Reading a Minibinder Interface, Swap by Swap

A methionine lies on the strands of our target, its flexible, oily side chain flanked by other nonpolar residues and a charged arginine. The target is a ketosteroid isomerase-like protein from Solirubrobacter.

Target sequence: MARPDYYGNPAGLTEEIETVRALYDAFERRDVDAMLAAISDDCELFLEGTARLAGRSEPYRGHAGLREYLADVERLWEELVLHATDYRAVPGSVIVMGHITGRREGLDVRRASVWTWKVTAGRATSVKAADLGDMA

Starting minibinder, 64 residues: MTREEQKKYIRNNGMNSGRLDRLMDFLLDELDKKESSISENDDVFEIVDELIEEFIDQEVDKLQ

The two are predicted to dock like this:
């Protein structure tokens, strides 16, 4: 199985992918309640792209952290869209490959991204974004 | 250009569409090989970080 697809994943790993995909869909809509329902109470969000711009040295944590993250996104980005294009599930985790597009301080941004999600009992417990630089 | 400078260049400037496609294929292939050996106790963040570094090393080797 070189790529994830609907008939290539075991049922349990499909559920993990569905949890993560719902988070990206909810972020696209800025549906805060849907995102909150999909993360654990102490979910750690290692989203350094926005955290660094906000001057944060700690990850965003839990429901309060998610609300802070979304507030920082709104304040710091004129536009920010996450393009999750490929999913790979392993036990307890989903690796997502794609890129972001956005606008900040009047400049367009396009950066390759890899997100690693930890998922337990249908909720995300952490995510870490790997910053891979500009896609030129 | 030192090896470290080449890796930094690829990471910061060289993730064009062709290299990104190869990174995606590389990660999917390597994770498929590891799928049966990865457990919930493994540091998956470290595994992915190490695979990304391995890919970058391979891309630097192509630059000669």
């Amino acid at each position: 199985m070189a790529r994830p697809d609907y008939y290539g994943n075991p049922a349990g790993l499909t559920e993990e992918i569905e949890t993560v995909r719902a988070l990206y869909d909810a972020f696209e809509r800025r549906d805060v309640d849907a995102m909150l329902a999909a993360i654990s109470d102490d979910c750690e969000l290692f989203l350094e792209g926005t955290a660094r711009l906000a001057g944060r040295s700690e990850p965003y944590r839990g429901h309060a952290g998610l609300r802070e993250y979304l507030a920082d996104v709104e304040r710091l980005w004129e536009e920010l869209v996450l393009h999750a294009t490929d999913y790979r599930a392993v036990p307890g985790s989903v690796i997502v490959m794609g890129h972001i597009t956005g606008r900040r301080e009047g400049l367009d941004v396009r950066r390759a991204s890899v997100w690693t999600w930890k998922v337990t009992a249908g909720r995300a417990t952490s995510v870490k974004a790997a910053d891979l630089g500009d896609m030129a | 250009m030192t090896r470290e400078e080449q890796k930094k260049y690829i990471r910061n400037n060289g993730m064009n569409s062709g290299r990104l496609d190869r990174l995606m294929d590389f990660l999917l292939d390597e994770l498929d090989k590891k799928e049966s050996s990865i457990s919930e106790n493994d540091d998956v963040f470290e595994i992915v970080d190490e695979l990304i570094e391995e890919f970058i090393d391979q891309e630097v080797d192509k630059l000669q």

All structures and binding outcomes here are computed predictions, with nothing measured at the bench.

That methionine, Met97, and the arginine, Arg88, meet the binder's second helix, while its third helix lies over target Thr116 and Lys128. Each step makes one or more swaps in the reference, the best binder so far.

Q: What happens when aspartate 32 goes to asparagine and glutamate 35 to alanine, both in helix 2?

A: Predicted affinity holds steady, and the reference stays. Both acids form salt bridges with target Arg88. Asn32 keeps a hydrogen bond to it, while Ala35 only grazes it, so the charge pairing appears dispensable.

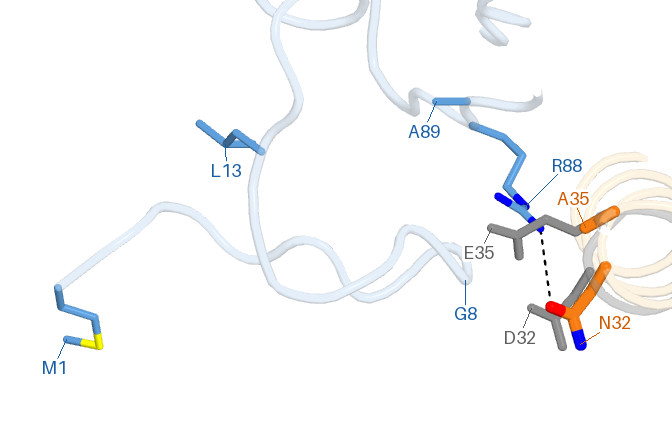
Aspartate 32 to asparagine and glutamate 35 to alanine, with old side chains gray, new ones orange, and target residues, including Arg88 and Ala89, blue. Only one of the repeated predictions is pictured each time, with dashes for its possible hydrogen bonds; the text follows the consensus of the predictions, so the two can differ.

Q: How about asparagine 13 to glutamine, in helix 1?

A: Predicted binding is about the same. Asn13 brushes target Asp134 and Ala136, and the longer amide finds no lasting partner. Binder Met15 also leaves target Leu132. The swap is dropped.

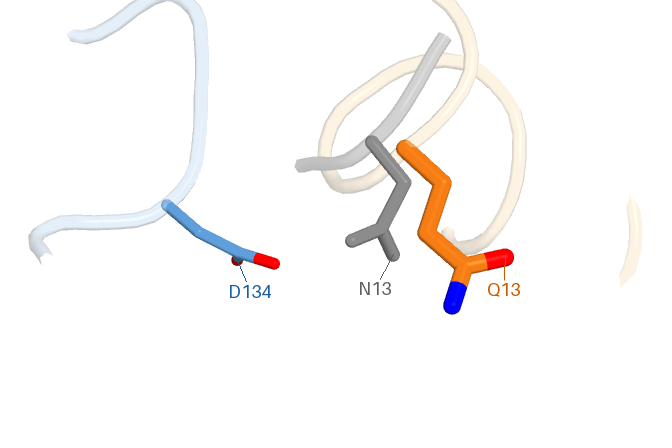
Asparagine 13 to glutamine, near target Asp134.

Q: Suppose we change leucine 23 to methionine in helix 2, and serine 39 to leucine in the following loop?

A: Predicted affinity hardly moves, so neither is kept. Glancing contacts become real packing, Met23 against target Leu132 and Leu39 against target Pro91, yet the added nonpolar contact brings no evident benefit.

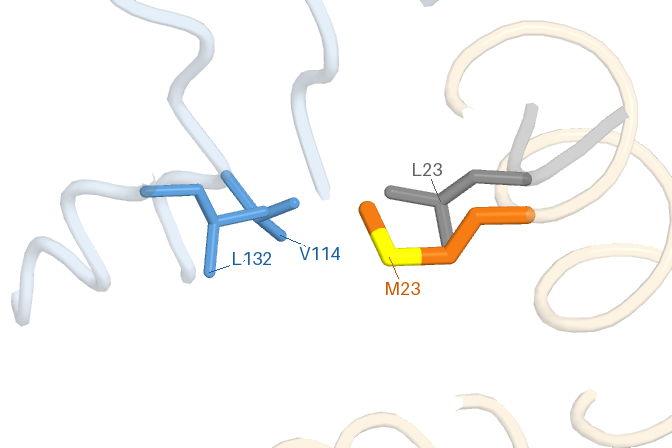
Leucine 23 to methionine, with target Val114 and Leu132.

Q: What does arginine 11 to phenylalanine do in helix 1?

A: The design is predicted to bind much as before. Arg11 skims target Leu132 and Gly133, whereas Phe11 rests on the leucine and makes a backbone hydrogen bond with the glycine. The reference keeps arginine.

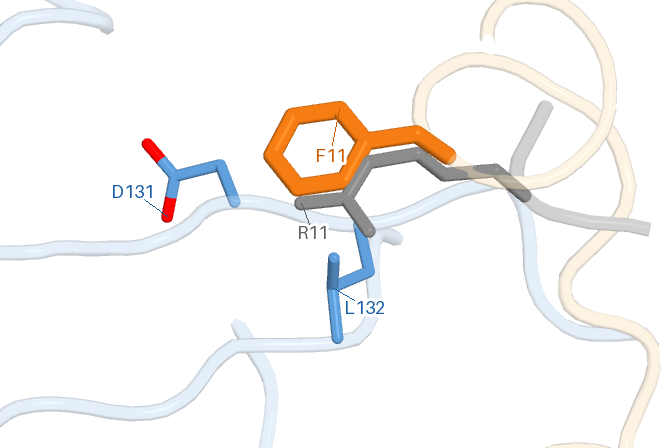
Arginine 11 to phenylalanine, beside target Asp131 and Leu132.

Q: And phenylalanine 45 to glutamate, in helix 3?

A: Predicted affinity is essentially unchanged, and phenylalanine stays. The ring spans target Phe46, Thr116, Lys118 and Ser126 through Lys128. Glutamate retains Thr116 and Lys128 and hydrogen-bonds to Ser126, while binder Val44 trades target Lys118 for Val90 and Ile95. These gains may offset the missing ring.

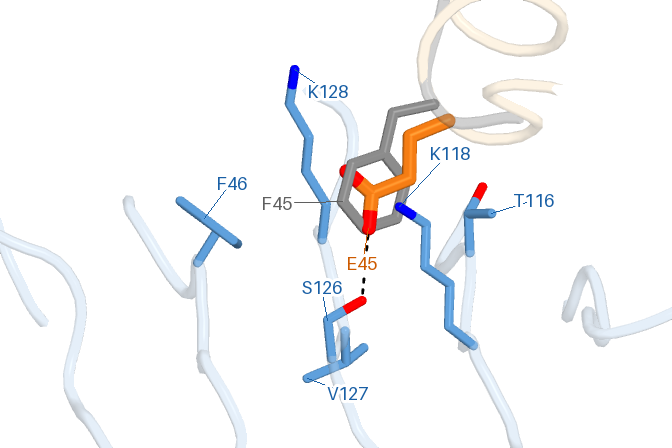
Phenylalanine 45 to glutamate, among target Phe46, Thr116, Lys118, Ser126, Val127 and Lys128.

Q: Does isoleucine 38 to valine matter?

A: Predicted binding stays level. Either branched side chain reaches from the loop to target Val90, although binder Ile52 loses target Val114 in this variant. Isoleucine remains.

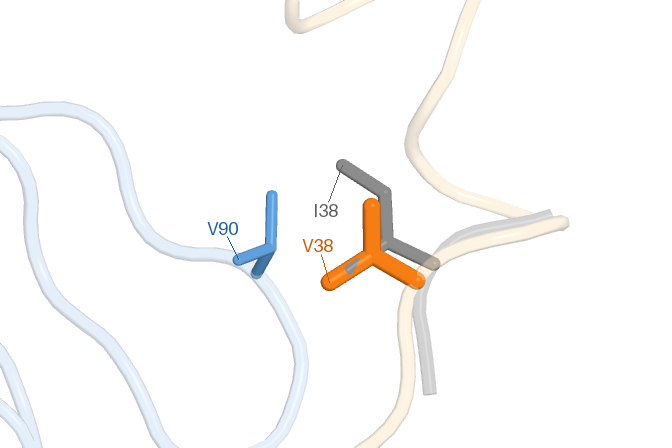
Isoleucine 38 to valine, at target Val90.

Q: What follows from glutamate 35 to tyrosine in helix 2, with aspartate 49 to glutamate in helix 3?

A: Predicted affinity increases, and both swaps enter the reference. Salt bridges to target Arg88 and Lys128 disappear, Tyr35 has no settled contact in this model, and Glu49 merely grazes target Ala130. The contacts do not explain the gain, and neither swap can be credited alone.

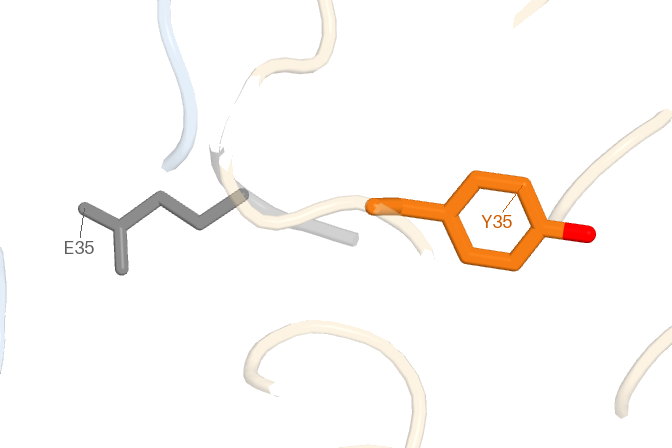
Glutamate 35 to tyrosine, with the old binder laid onto the new pose and no target residue close enough to draw.

Q: What of asparagine 16 to tyrosine, in the loop before helix 2?

A: There is no real change in predicted affinity. Asn16 has no regular partner, and even the larger ring only brushes target Asp134 and Ala136. We keep asparagine.

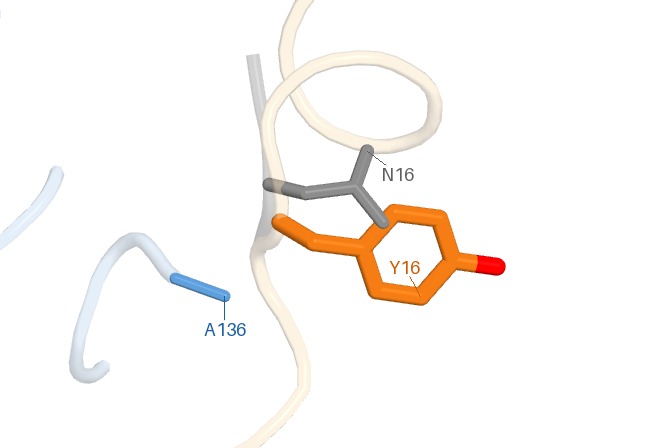
Asparagine 16 to tyrosine, near target Ala136.

Q: How does methionine 24 to lysine fare in helix 2?

A: It is predicted to bind far more tightly and becomes the reference. Met24 lies against target Asp86 and Met97. Lysine preserves the Met97 packing, adding a salt bridge with Asp86 and a hydrogen bond to target Thr85. A hydrocarbon stem with a charged tip plausibly suits this border between oily and polar surface.

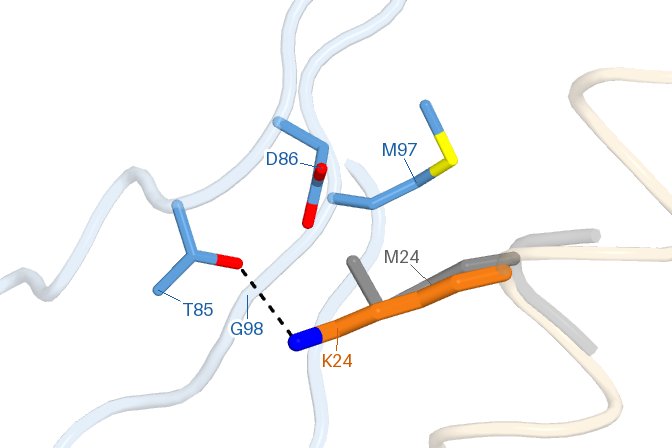
Methionine 24 to lysine, with target Thr85, Asp86, Met97 and Gly98.

Q: What if we take lysine 24 to isoleucine, along with glutamate 53 to aspartate in helix 3?

A: Predicted affinity increases, and both are carried forward. Ile24 gives up the polar bonds and nestles against target Asp86 and Met97, while neither acid at 53 holds a target contact. Methionine touches the same residues as isoleucine, so contacts alone cannot explain this. A stiffer, branched shape may fit better, but Asp53 could also contribute.

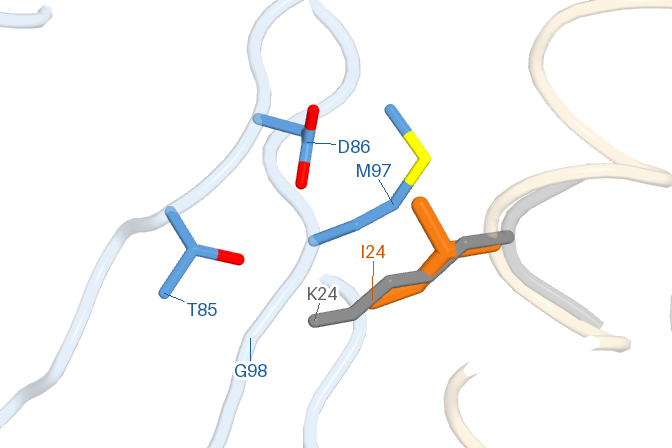
Lysine 24 to isoleucine, with target Thr85, Asp86, Met97 and Gly98.

Q: What about valine 44 to leucine and valine 48 to tyrosine, in helix 3?

A: The design is predicted to bind far more weakly and is set aside. Val44 sits on target Ser93 and Thr116, and Val48 on target Ile95. The variant cannot be placed reliably, so its contacts are unknown. Extra bulk at either position may keep the helix from seating.

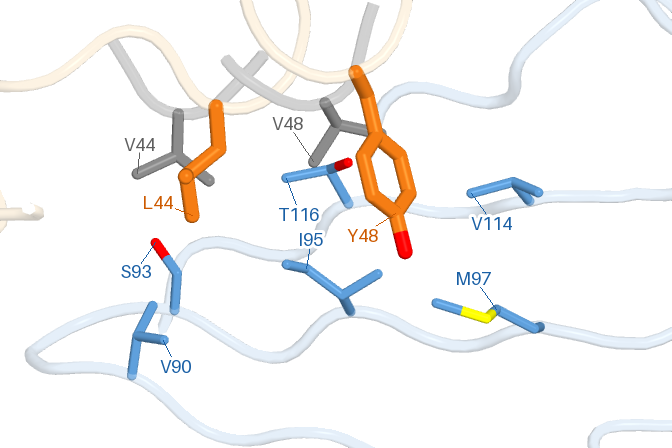
Valine 44 to leucine and valine 48 to tyrosine, with target residues including Ser93, Ile95 and Thr116.

Q: Where do leucine 27 to phenylalanine in helix 2 and glutamate 40 to leucine in the loop take us?

A: Predicted affinity decreases, so the reference stands. Phe27 adds target Ile95 to leucine's partners, Met97 and Val114, while Leu40 keeps target Pro91 but loses Gly92. Binder Arg11 and Asn12 lose hydrogen bonds to the target backbone at Asp131 and Asp134, suggesting that the pair shifts the binder.

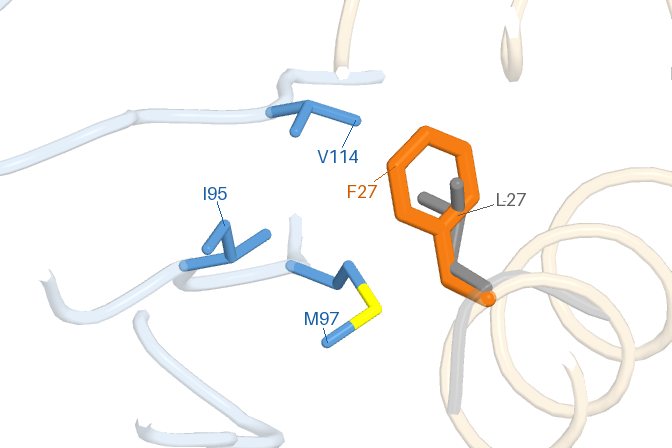
Leucine 27 to phenylalanine, with target Ile95, Met97 and Val114.

Q: And leucine 28 to proline in helix 2, with valine 44 to alanine?

A: This pair is predicted to bind more weakly and is dropped. Pro28 keeps target Met97 but loses Arg88, and Ala44 scarcely reaches target Ser93 and Thr116. Binder Phe45 also sheds part of its packing. Proline may distort the helix and alanine may leave a gap; this step cannot separate them.

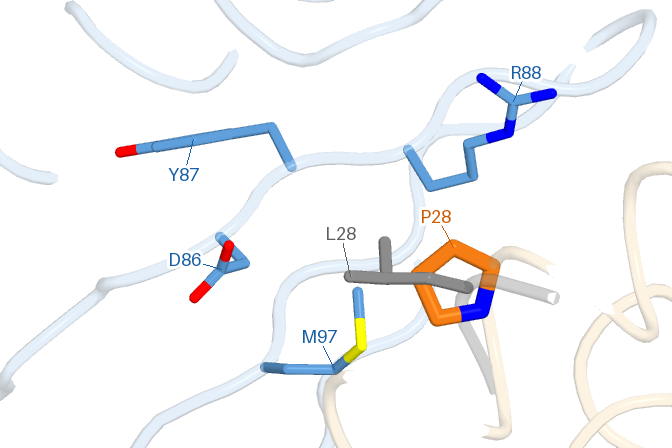
Leucine 28 to proline, with target Asp86, Tyr87, Arg88 and Met97.

Q: What comes of serine 17 to tyrosine and leucine 23 to valine, both in helix 2?

A: Predicted affinity decreases, and neither is adopted. Tyr17 retains serine's hydrogen bond to target Arg110 and adds packing there and on target Met135. Val23 still brushes target Leu132 but loses a faint touch on Val114. The contacts offer little explanation, though valine's poorer fit to helices might matter.

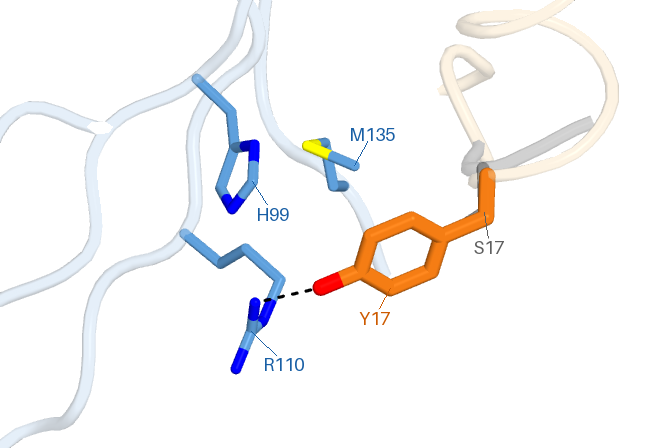
Serine 17 to tyrosine, with target His99, Arg110 and Met135.

Q: What is the effect of leucine 63 to glutamate, at the end of helix 3?

A: Predicted binding is comparable, which fits a position where neither side chain steadily meets the target. Leucine stays.

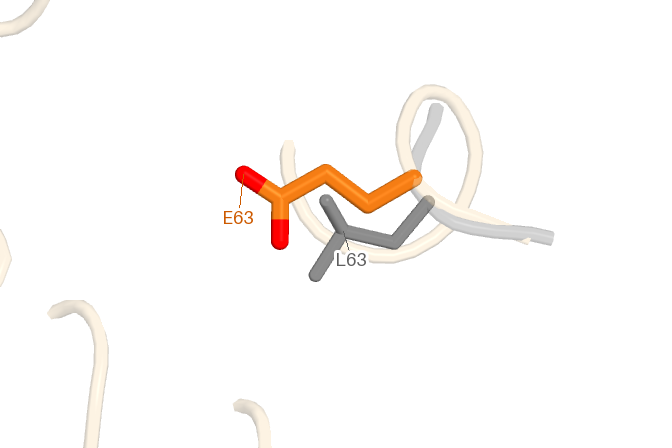
Leucine 63 to glutamate, with no target residue near enough to show.

Q: How do asparagine 12 to valine and aspartate 32 to tryptophan fare?

A: Predicted affinity is about level, and the reference is unchanged. Val12 keeps the hydrogen bond to target Asp134, which uses only backbone atoms. Trp32 replaces the salt bridge to target Arg88 with packing against it and target Asn9 and Pro10, possibly an even trade.

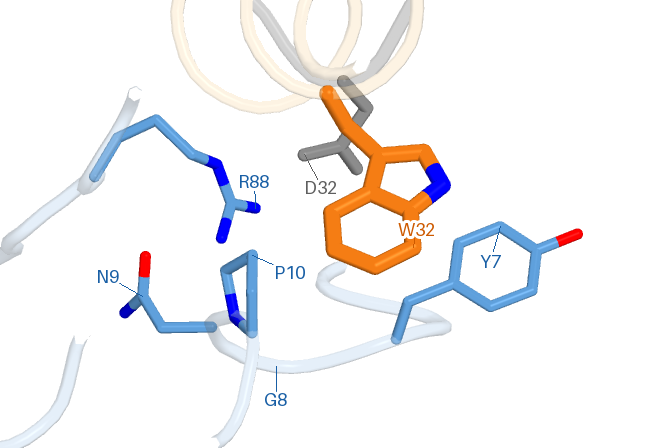
Aspartate 32 to tryptophan, with target residues including Asn9, Pro10 and Arg88.

The best design overall comes from step 10 and carries Ile24, Tyr35, Glu49 and Asp53. It is predicted to bind far more tightly than the start, through a confidently modelled interface where Tyr35 rests on target Val90 and Pro91.

Final sequence: MTREEQKKYIRNNGMNSGRLDRLIDFLLDELDKKYSSISENDDVFEIVEELIDEFIDQEVDKLQ

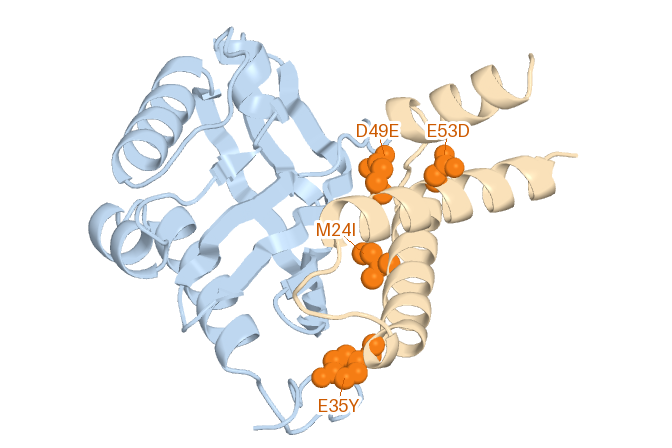
The whole final complex, with the target pale blue, the binder pale orange and side chains that differ from the start as orange spheres.

So what does this target want? The predictions favor a nonpolar face on helix 2, with binder Leu20, Ile24, Leu27, Leu28 and Leu31 covering the surface around target Met97, Ile95 and Ala112. At position 24, lysine is much preferred to methionine, and isoleucine does better still when paired with Asp53. Tyr35 and Glu49 are likewise favored as a pair. On helix 3, compact valines suit positions 44 and 48, while helix 1 hydrogen-bonds to the target backbone around Gly133.

The models tolerate polar or aromatic side chains at binder positions 32 and 45, and do not seem to need salt bridges to target Arg88. They disfavor enlarging 44 and 48 together, along with the pairs Pro28 and Ala44, Phe27 and Leu40, and Tyr17 and Val23. Extra contact alone does not reliably raise predicted affinity.